# Nanobody design against a Flavobacteriaceae lipocalin-like domain-containing protein

Target, a lipocalin-like domain-containing protein from Flavobacteriaceae (possibly a single domain): MKTILLFFSFFLIVSCNSNDDDNGTPQEQHEIMATWNLTRFERGFAQPYQYVDEITWEINPDNTINVNIVDGTEVSNEMPLNISGSYNFTMSDIENELLIDDIIYKFQLSNTGEYLLIEDEIGFDADGMLLLFEKIE

Starting nanobody, numbered sequentially along the chain: QVQLQESGGGLVQAGGSLRLSCAASGIIGDPQRMAWYRQTPGKQRERIAIIILGRVLFYVDSVKGRFTISRDDAKNTMYLQMNSLIPEDTAVYYCNLKAMDGGKIKHFWGRGTQVTVSS

Predicted complex (target, then binder):
Amino acid sequence: MKTILLFFSFFLIVSCNSNDDDNGTPQEQHEIMATWNLTRFERGFAQPYQYVDEITWEINPDNTINVNIVDGTEVSNEMPLNISGSYNFTMSDIENELLIDDIIYKFQLSNTGEYLLIEDEIGFDADGMLLLFEKIE
Amino acid sequence: QVQLQESGGGLVQAGGSLRLSCAASGIIGDPQRMAWYRQTPGKQRERIAIIILGRVLFYVDSVKGRFTISRDDAKNTMYLQMNSLIPEDTAVYYCNLKAMDGGKIKHFWGRGTQVTVSS
């Protein structure tokens, strides 16, 4: 009986499962993690802004949005992220939400994933803000 | 005056299909947005499908692959084809039009049509 108990003490050394192999789990990223070309900005009763290759958002898995605006582009003071630079965001897949600078935006992807819609008032009257993007590539 | 009239609602069994229509009367230019909303009692109205600039389509996740928004310009009519209906689709369905009129964005709403999906 006493010799069997000494044999079980060697078993505890095998519990060194400190290696959760992060190579064994596939990395997934949300489809909005891409580079997007802004085509349209709408706000309230104002005339919409239309863009062709002047404004891009790179939405990254590290929770940054890199915004590039070509010099001289006409940009509304009411447009979100209206200055070139890097912006932090938080994302919730449950509600399709982006939180940027304490403001909640709703997003939708088209069925093909080629278009991204970002709004501050999804599901309500259309007096809010809308950004329409086309995927680059 | 633009007026919108929904039709095609009714009672349908789960797994069934309905096609909703939204007929527009009056002078309508090219609308910036055309959309379908739905509302259940005690909840806020939800936009479920939208056409932007007559060509870019979005759907909320709960209806993707089951519902299709479309339009027939010759009849000034928008449609919502609703397939594989489930009881959770029970709601009043509204059509909405957003268009520039006289230099100002205007919204037009239909009166709604009831859709009831029984299990």

All structures and binding effects here are computed predictions, not measurements.

## 1. L53I and Y59N

Both changes lie in the binder's CDR2, where L53 rests against target R40, and Y59 lies against target N111 while its backbone hydrogen-bonds to target Q108. The result is a large predicted loss.

I53 still meets R40. N59 hydrogen-bonds to N111, and binder L57 gains a backbone bond there, but the Q108 bond disappears, as does that from binder K64 to target L109. Disturbing this strand edge may cost more than the new bonds return.

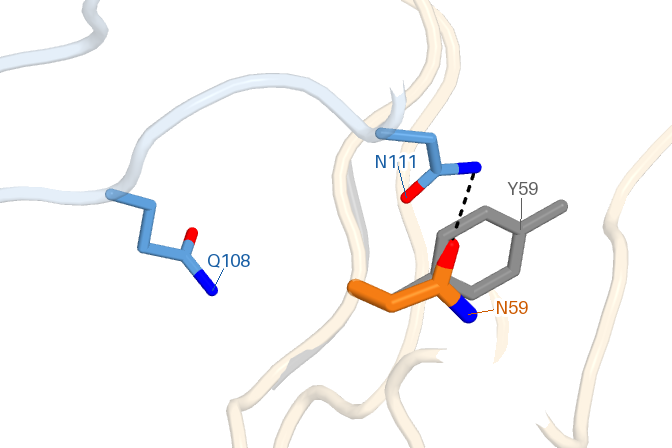
Y59N with target Q108 and N111, showing the old side chain in gray, the new one in orange and the target's residues in blue. Only one of the repeated predictions is pictured each time, with dashes for its possible hydrogen bonds; the discussion ignores those that don't recur across predictions.

## 2. K98I and H107R

In CDR3, binder K98 forms a salt bridge with target E42 and hydrogen-bonds to the backbone of target A126, while binder H107 bonds to target D127. Computed binding goes down.

I98 finds no lasting partner, and R107 bonds to the target's F124 backbone instead of D127. Removing the positive charge beside E42 is a plausible cause, though either change could contribute.

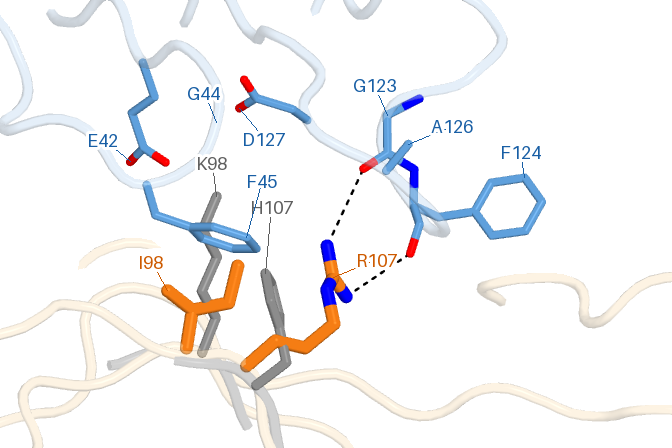
K98I and H107R near target E42, F124, A126 and D127.

## 3. I52F and Y59R

Binder I52, in CDR2, sits against the hydrophobic strand residues L117 and L132 of the target. It changes together with Y59, the partner of target Q108 and N111. The predicted effect is strongly negative.

The complex cannot be modelled reliably, so the new contacts are unknown. Phenylalanine may fit poorly against the leucines, and arginine may be a poor substitute for the tyrosine ring.

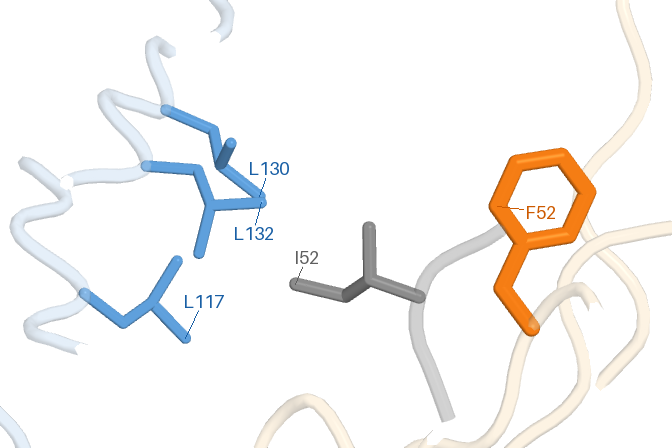
I52F near target L117, L130 and L132, with the candidate overlaid on the parent's pose.

## 4. I52Y and M100T

This candidate replaces binder I52, against target L117 and L132, and CDR3 residue M100, against target loop residue Q47. Computed binding falls sharply.

Again no dependable placement emerges. A second aromatic at 52 suggests that the site prefers a compact aliphatic side chain, although the shorter residue at 100 may also matter.

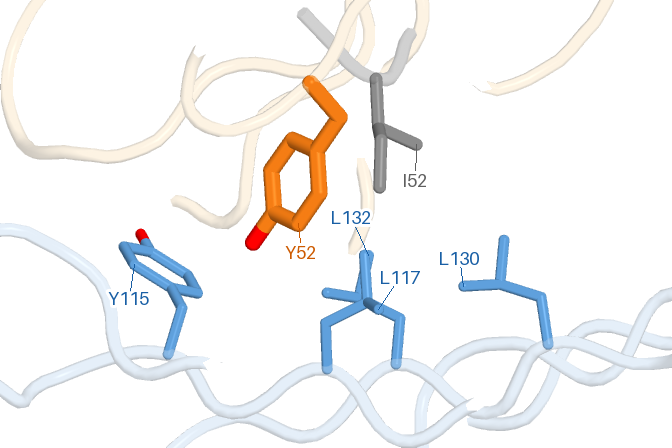
I52Y beside target Y115, L117, L130 and L132.

## 5. Y59Q and K98M

Glutamine replaces binder Y59, beside target Q108 and N111, and methionine replaces K98, the partner of target E42 and A126. The pair gives a predicted loss.

Q59 keeps the backbone bond to Q108 and hydrogen-bonds to N111, and binder M100 reaches target P48. However, M98 only grazes E42, and the binder's framework loses its bonds from D61 to target N96 and K64 to target L109. Methionine offers lysine's reach without its charge, which probably explains part of the decline.

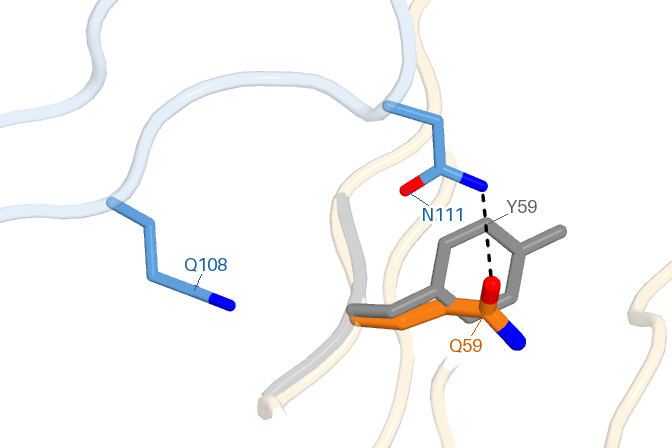
Y59Q with target Q108 and N111.

## 6. I52N and F58L

Binder I52 touches target L117 and L132. Nearby in CDR2, F58 spreads across target Q108, L109, S110, Y115, L116, L117 and L132. Changing both brings a large predicted loss.

No trustworthy pose is found. A polar amide is likely a poor match for the leucines, and the smaller residue at 58 could compound the problem.

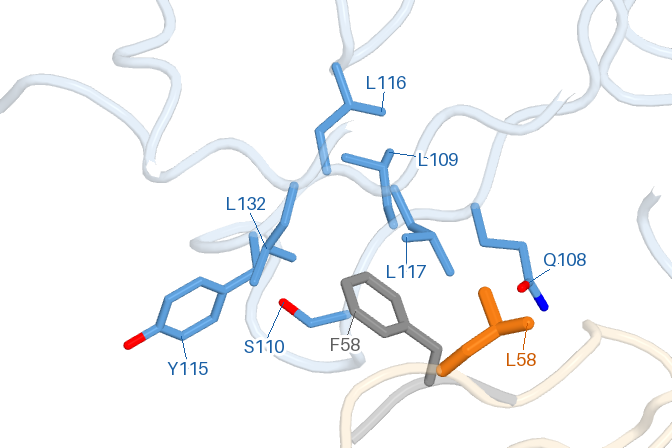
F58L near target Q108–S110, Y115–L117 and L132, with the candidate overlaid on the parent's pose.

## 7. L53I and F58L

Two earlier changes recur together, at binder L53 against target R40 and F58 across the target's strands. Computed binding is essentially unchanged, and the starting design remains the parent sequence.

I53 keeps R40. L58 holds target Q108, L109, S110 and L117 but gives up Y115, L116 and L132, while binder Q32 picks up target P48. Since both changes are tolerated here, Y59N and I52N become the likelier causes of the losses in candidates 1 and 6.

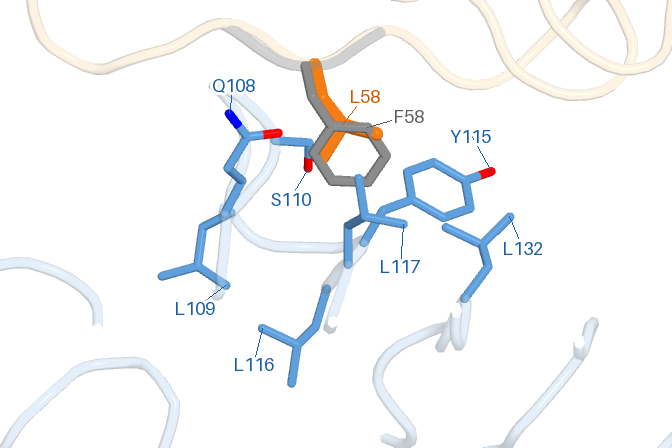
F58L against target Q108–S110, Y115–L117 and L132.

## 8. Y59H and K98L

Histidine replaces binder Y59, at target Q108 and N111, and leucine replaces K98, at target E42 and A126. Here the predicted effect is negative, and large.

H59 makes only faint contact with Q108 and N111, and L98 settles against target F45 with no salt bridge. That hydrophobic contact apparently cannot compensate for weakening both sites.

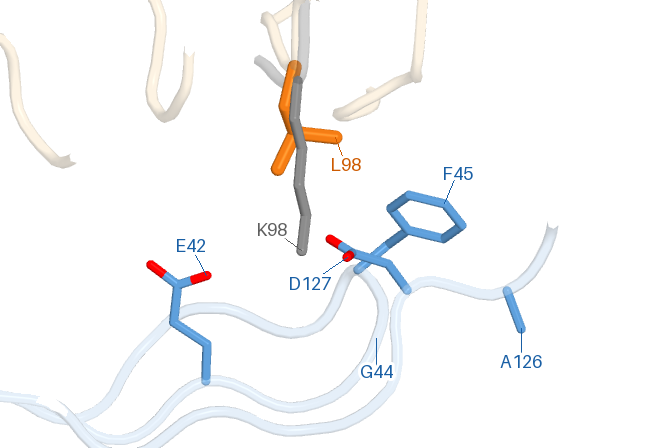
K98L near target E42, F45, A126 and D127.

## 9. F58Y and Y59F

A hydroxyl is added to binder F58, which covers the patch around target L117, and removed from Y59, beside target Q108 and N111. Computed binding drops steeply.

Y58 retains only Q108, and F59, still against N111, moves its backbone bond there. Binder R47 loses its bond to target Q108, I52 leaves target L117, and V56 leaves target Y115, although Q32, Y37 and I50 find new contacts. The hydroxyl at 58 may be hard to bury, displacing CDR2, but Y59F could share responsibility.

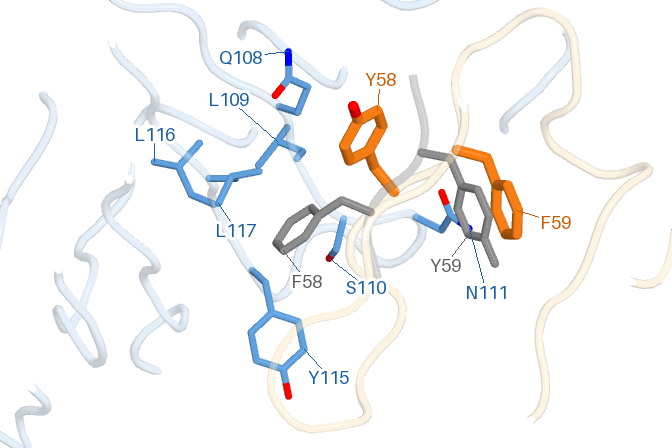
F58Y and Y59F beside target Q108–N111 and Y115–L117.

## 10. R33I and F58V

Binder R33, in CDR1, forms a salt bridge with target E42, and F58 covers the strand patch. With both replaced, the predicted effect is about neutral, so the parent sequence stays.

V58 touches only target Q108 and L117, while binder I33, K98 and H107 gather on target F124. Binder L53 leaves target R40, and the Y59 and D61 hydrogen bonds disappear. The new packing around F124 may offset these losses.

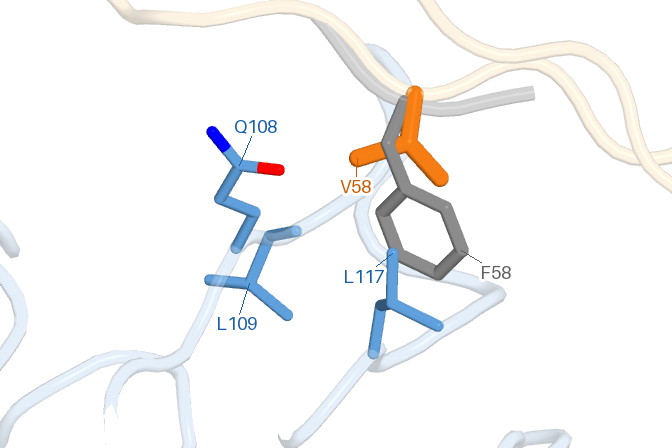
F58V near target Q108, L109 and L117, with the parent overlaid on the new pose.

## 11. R33S and I105L

Serine replaces binder R33, the partner of target E42, and leucine replaces CDR3 residue I105, which lies against target F45. This gives a predicted gain, and the candidate becomes the parent sequence.

S33 has no persistent target contact. L105 nestles against both E42 and F45 and forms a backbone-to-backbone hydrogen bond with F45, while binder K98 still pairs with E42. Leucine branches farther from the backbone than isoleucine, which may let the loops approach more closely, though neither change is tested alone.

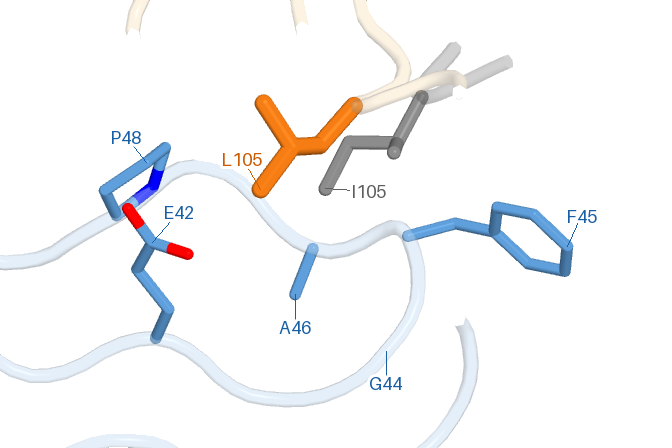
I105L with target E42, G44, F45, A46 and P48.

## 12. M34L and K98R

Binder M34, in CDR1, makes no regular contact with the target, while K98 supplies the salt bridge to target E42. Computed binding holds roughly level, and neither change is carried forward.

L34 also stays clear of the target. R98 preserves the salt bridge and touches target F124. The binder's framework gains contacts at target F124 and D125, but I52 and V56 lose hydrophobic ones. Retaining the charge may explain why this position tolerates arginine.

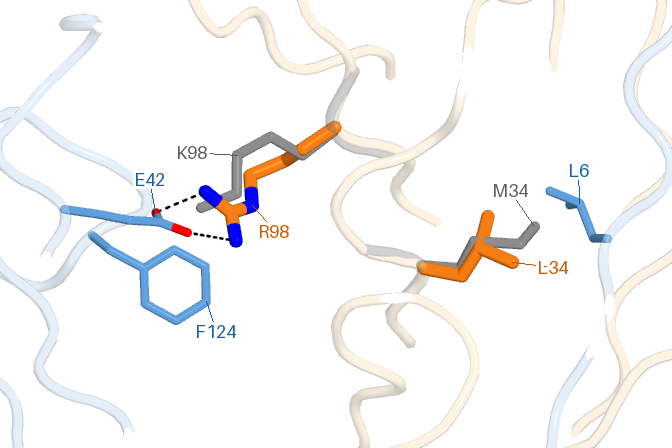
K98R and M34L with target L6, E42 and F124, the parent overlaid on the new pose.

## 13. R55Y and F58W

In CDR2, binder R55 just brushes target Y115, and F58 covers the neighbouring patch. A large predicted loss follows.

The binder's position is too uncertain to assign contacts. Tryptophan may be too bulky for a site that accepts phenylalanine, leucine and valine, although R55Y cannot be excluded.

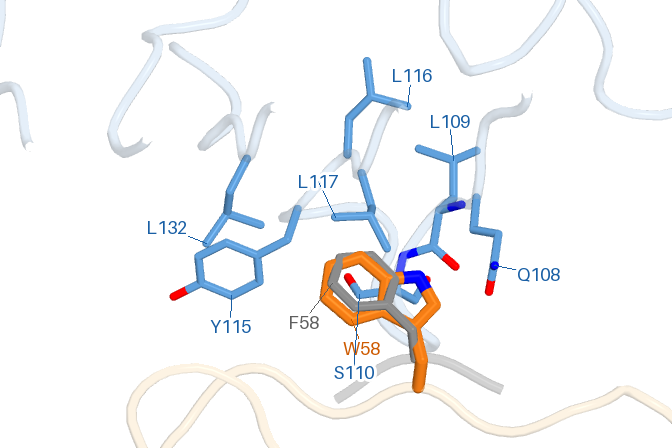
F58W near target Q108–S110, Y115–L117 and L132.

## 14. F58K and K98N

This candidate puts a charge at binder F58, on the largely hydrophobic patch, and removes that of K98, opposite target E42. Computed binding goes down substantially.

The binder adopts a different pose. K58 meets target G44, F124 and D125 and forms a salt bridge with D127, while N98 hydrogen-bonds to target R40. Both changes probably disfavor the original arrangement, and the new polar contacts do not make up for it.

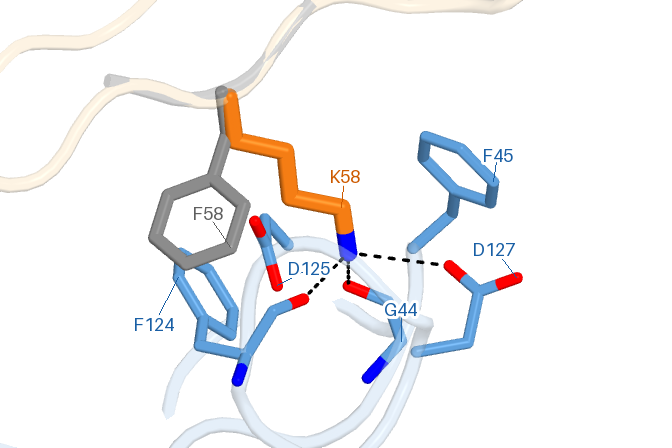
F58K near target G44, F45, F124, D125 and D127, with the parent overlaid on the new pose.

## 15. V56Y and F58W

Binder V56, in CDR2, touches target Y115 and L132, as does F58. Enlarging both has a strongly negative predicted effect.

No reliable complex results. F58W recurs with a different partner and the same outcome, strengthening the suspicion of crowding at 58, and tyrosine at 56 may add to it.

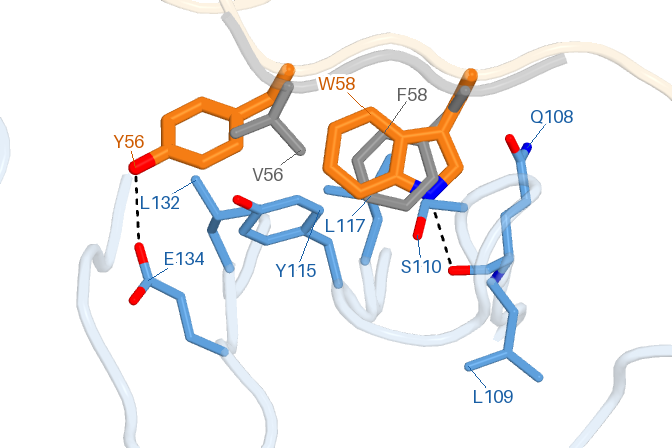
V56Y and F58W near target Q108–S110, Y115, L117, L132 and E134.

## 16. V56I and L57I

Binder V56 lies against target Y115 and L132, while its CDR2 neighbour L57 only skims target S110. Computed binding goes up, and both changes are kept.

I56 and I57 have the same partners as before, so the contacts alone do not explain the gain. The extra carbon at 56 may fill space more snugly, or isoleucine at 57 may steady the extended backbone.

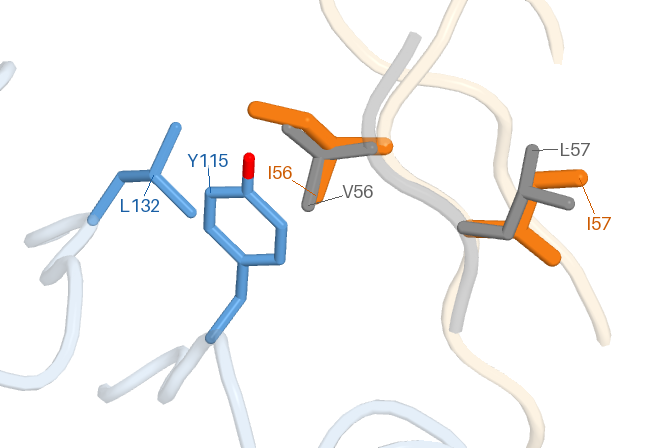
V56I and L57I with target Y115 and L132.

## What the predictions favor against this target

Candidate 16 is the best design overall, carrying R33S, V56I, L57I and I105L, with a confidently modelled interface and a predicted gain over the start.

Final sequence: QVQLQESGGGLVQAGGSLRLSCAASGIIGDPQSMAWYRQTPGKQRERIAIIILGRIIFYVDSVKGRFTISRDDAKNTMYLQMNSLIPEDTAVYYCNLKAMDGGKLKHFWGRGTQVTVSS

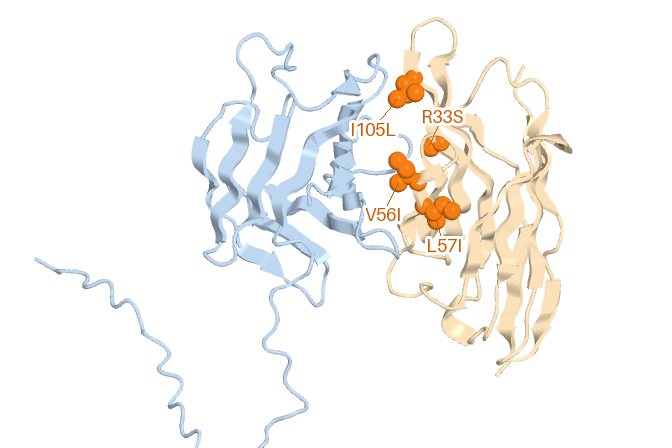
The final complex, with the target in pale blue, the binder in pale orange and side chains that differ from the start as orange spheres.

The predictions favor closely fitted hydrophobic residues over target Y115, L117 and L132: isoleucine at binder 52 and 56, and phenylalanine at 58, where leucine and valine are tolerated in the pairs described. Candidates with aromatic or polar replacements at 52, tyrosine at 56, or tyrosine, tryptophan or lysine at 58 all show large predicted losses.

Beside that patch, they favor keeping binder Y59 at target Q108 and N111, since every candidate replacing it loses computed binding. The final model also retains polar framework contacts, never directly varied, from binder R47 to target Q108 and E119, D61 to N96, and K64 to L109.

At target E42, they favor lysine or arginine at binder 98 over uncharged residues, while the salt bridge from 33 appears dispensable. Leucine at binder 105, alongside S33, suits the target's F45 loop. Because every change comes paired with another, these preferences for individual positions remain inferences.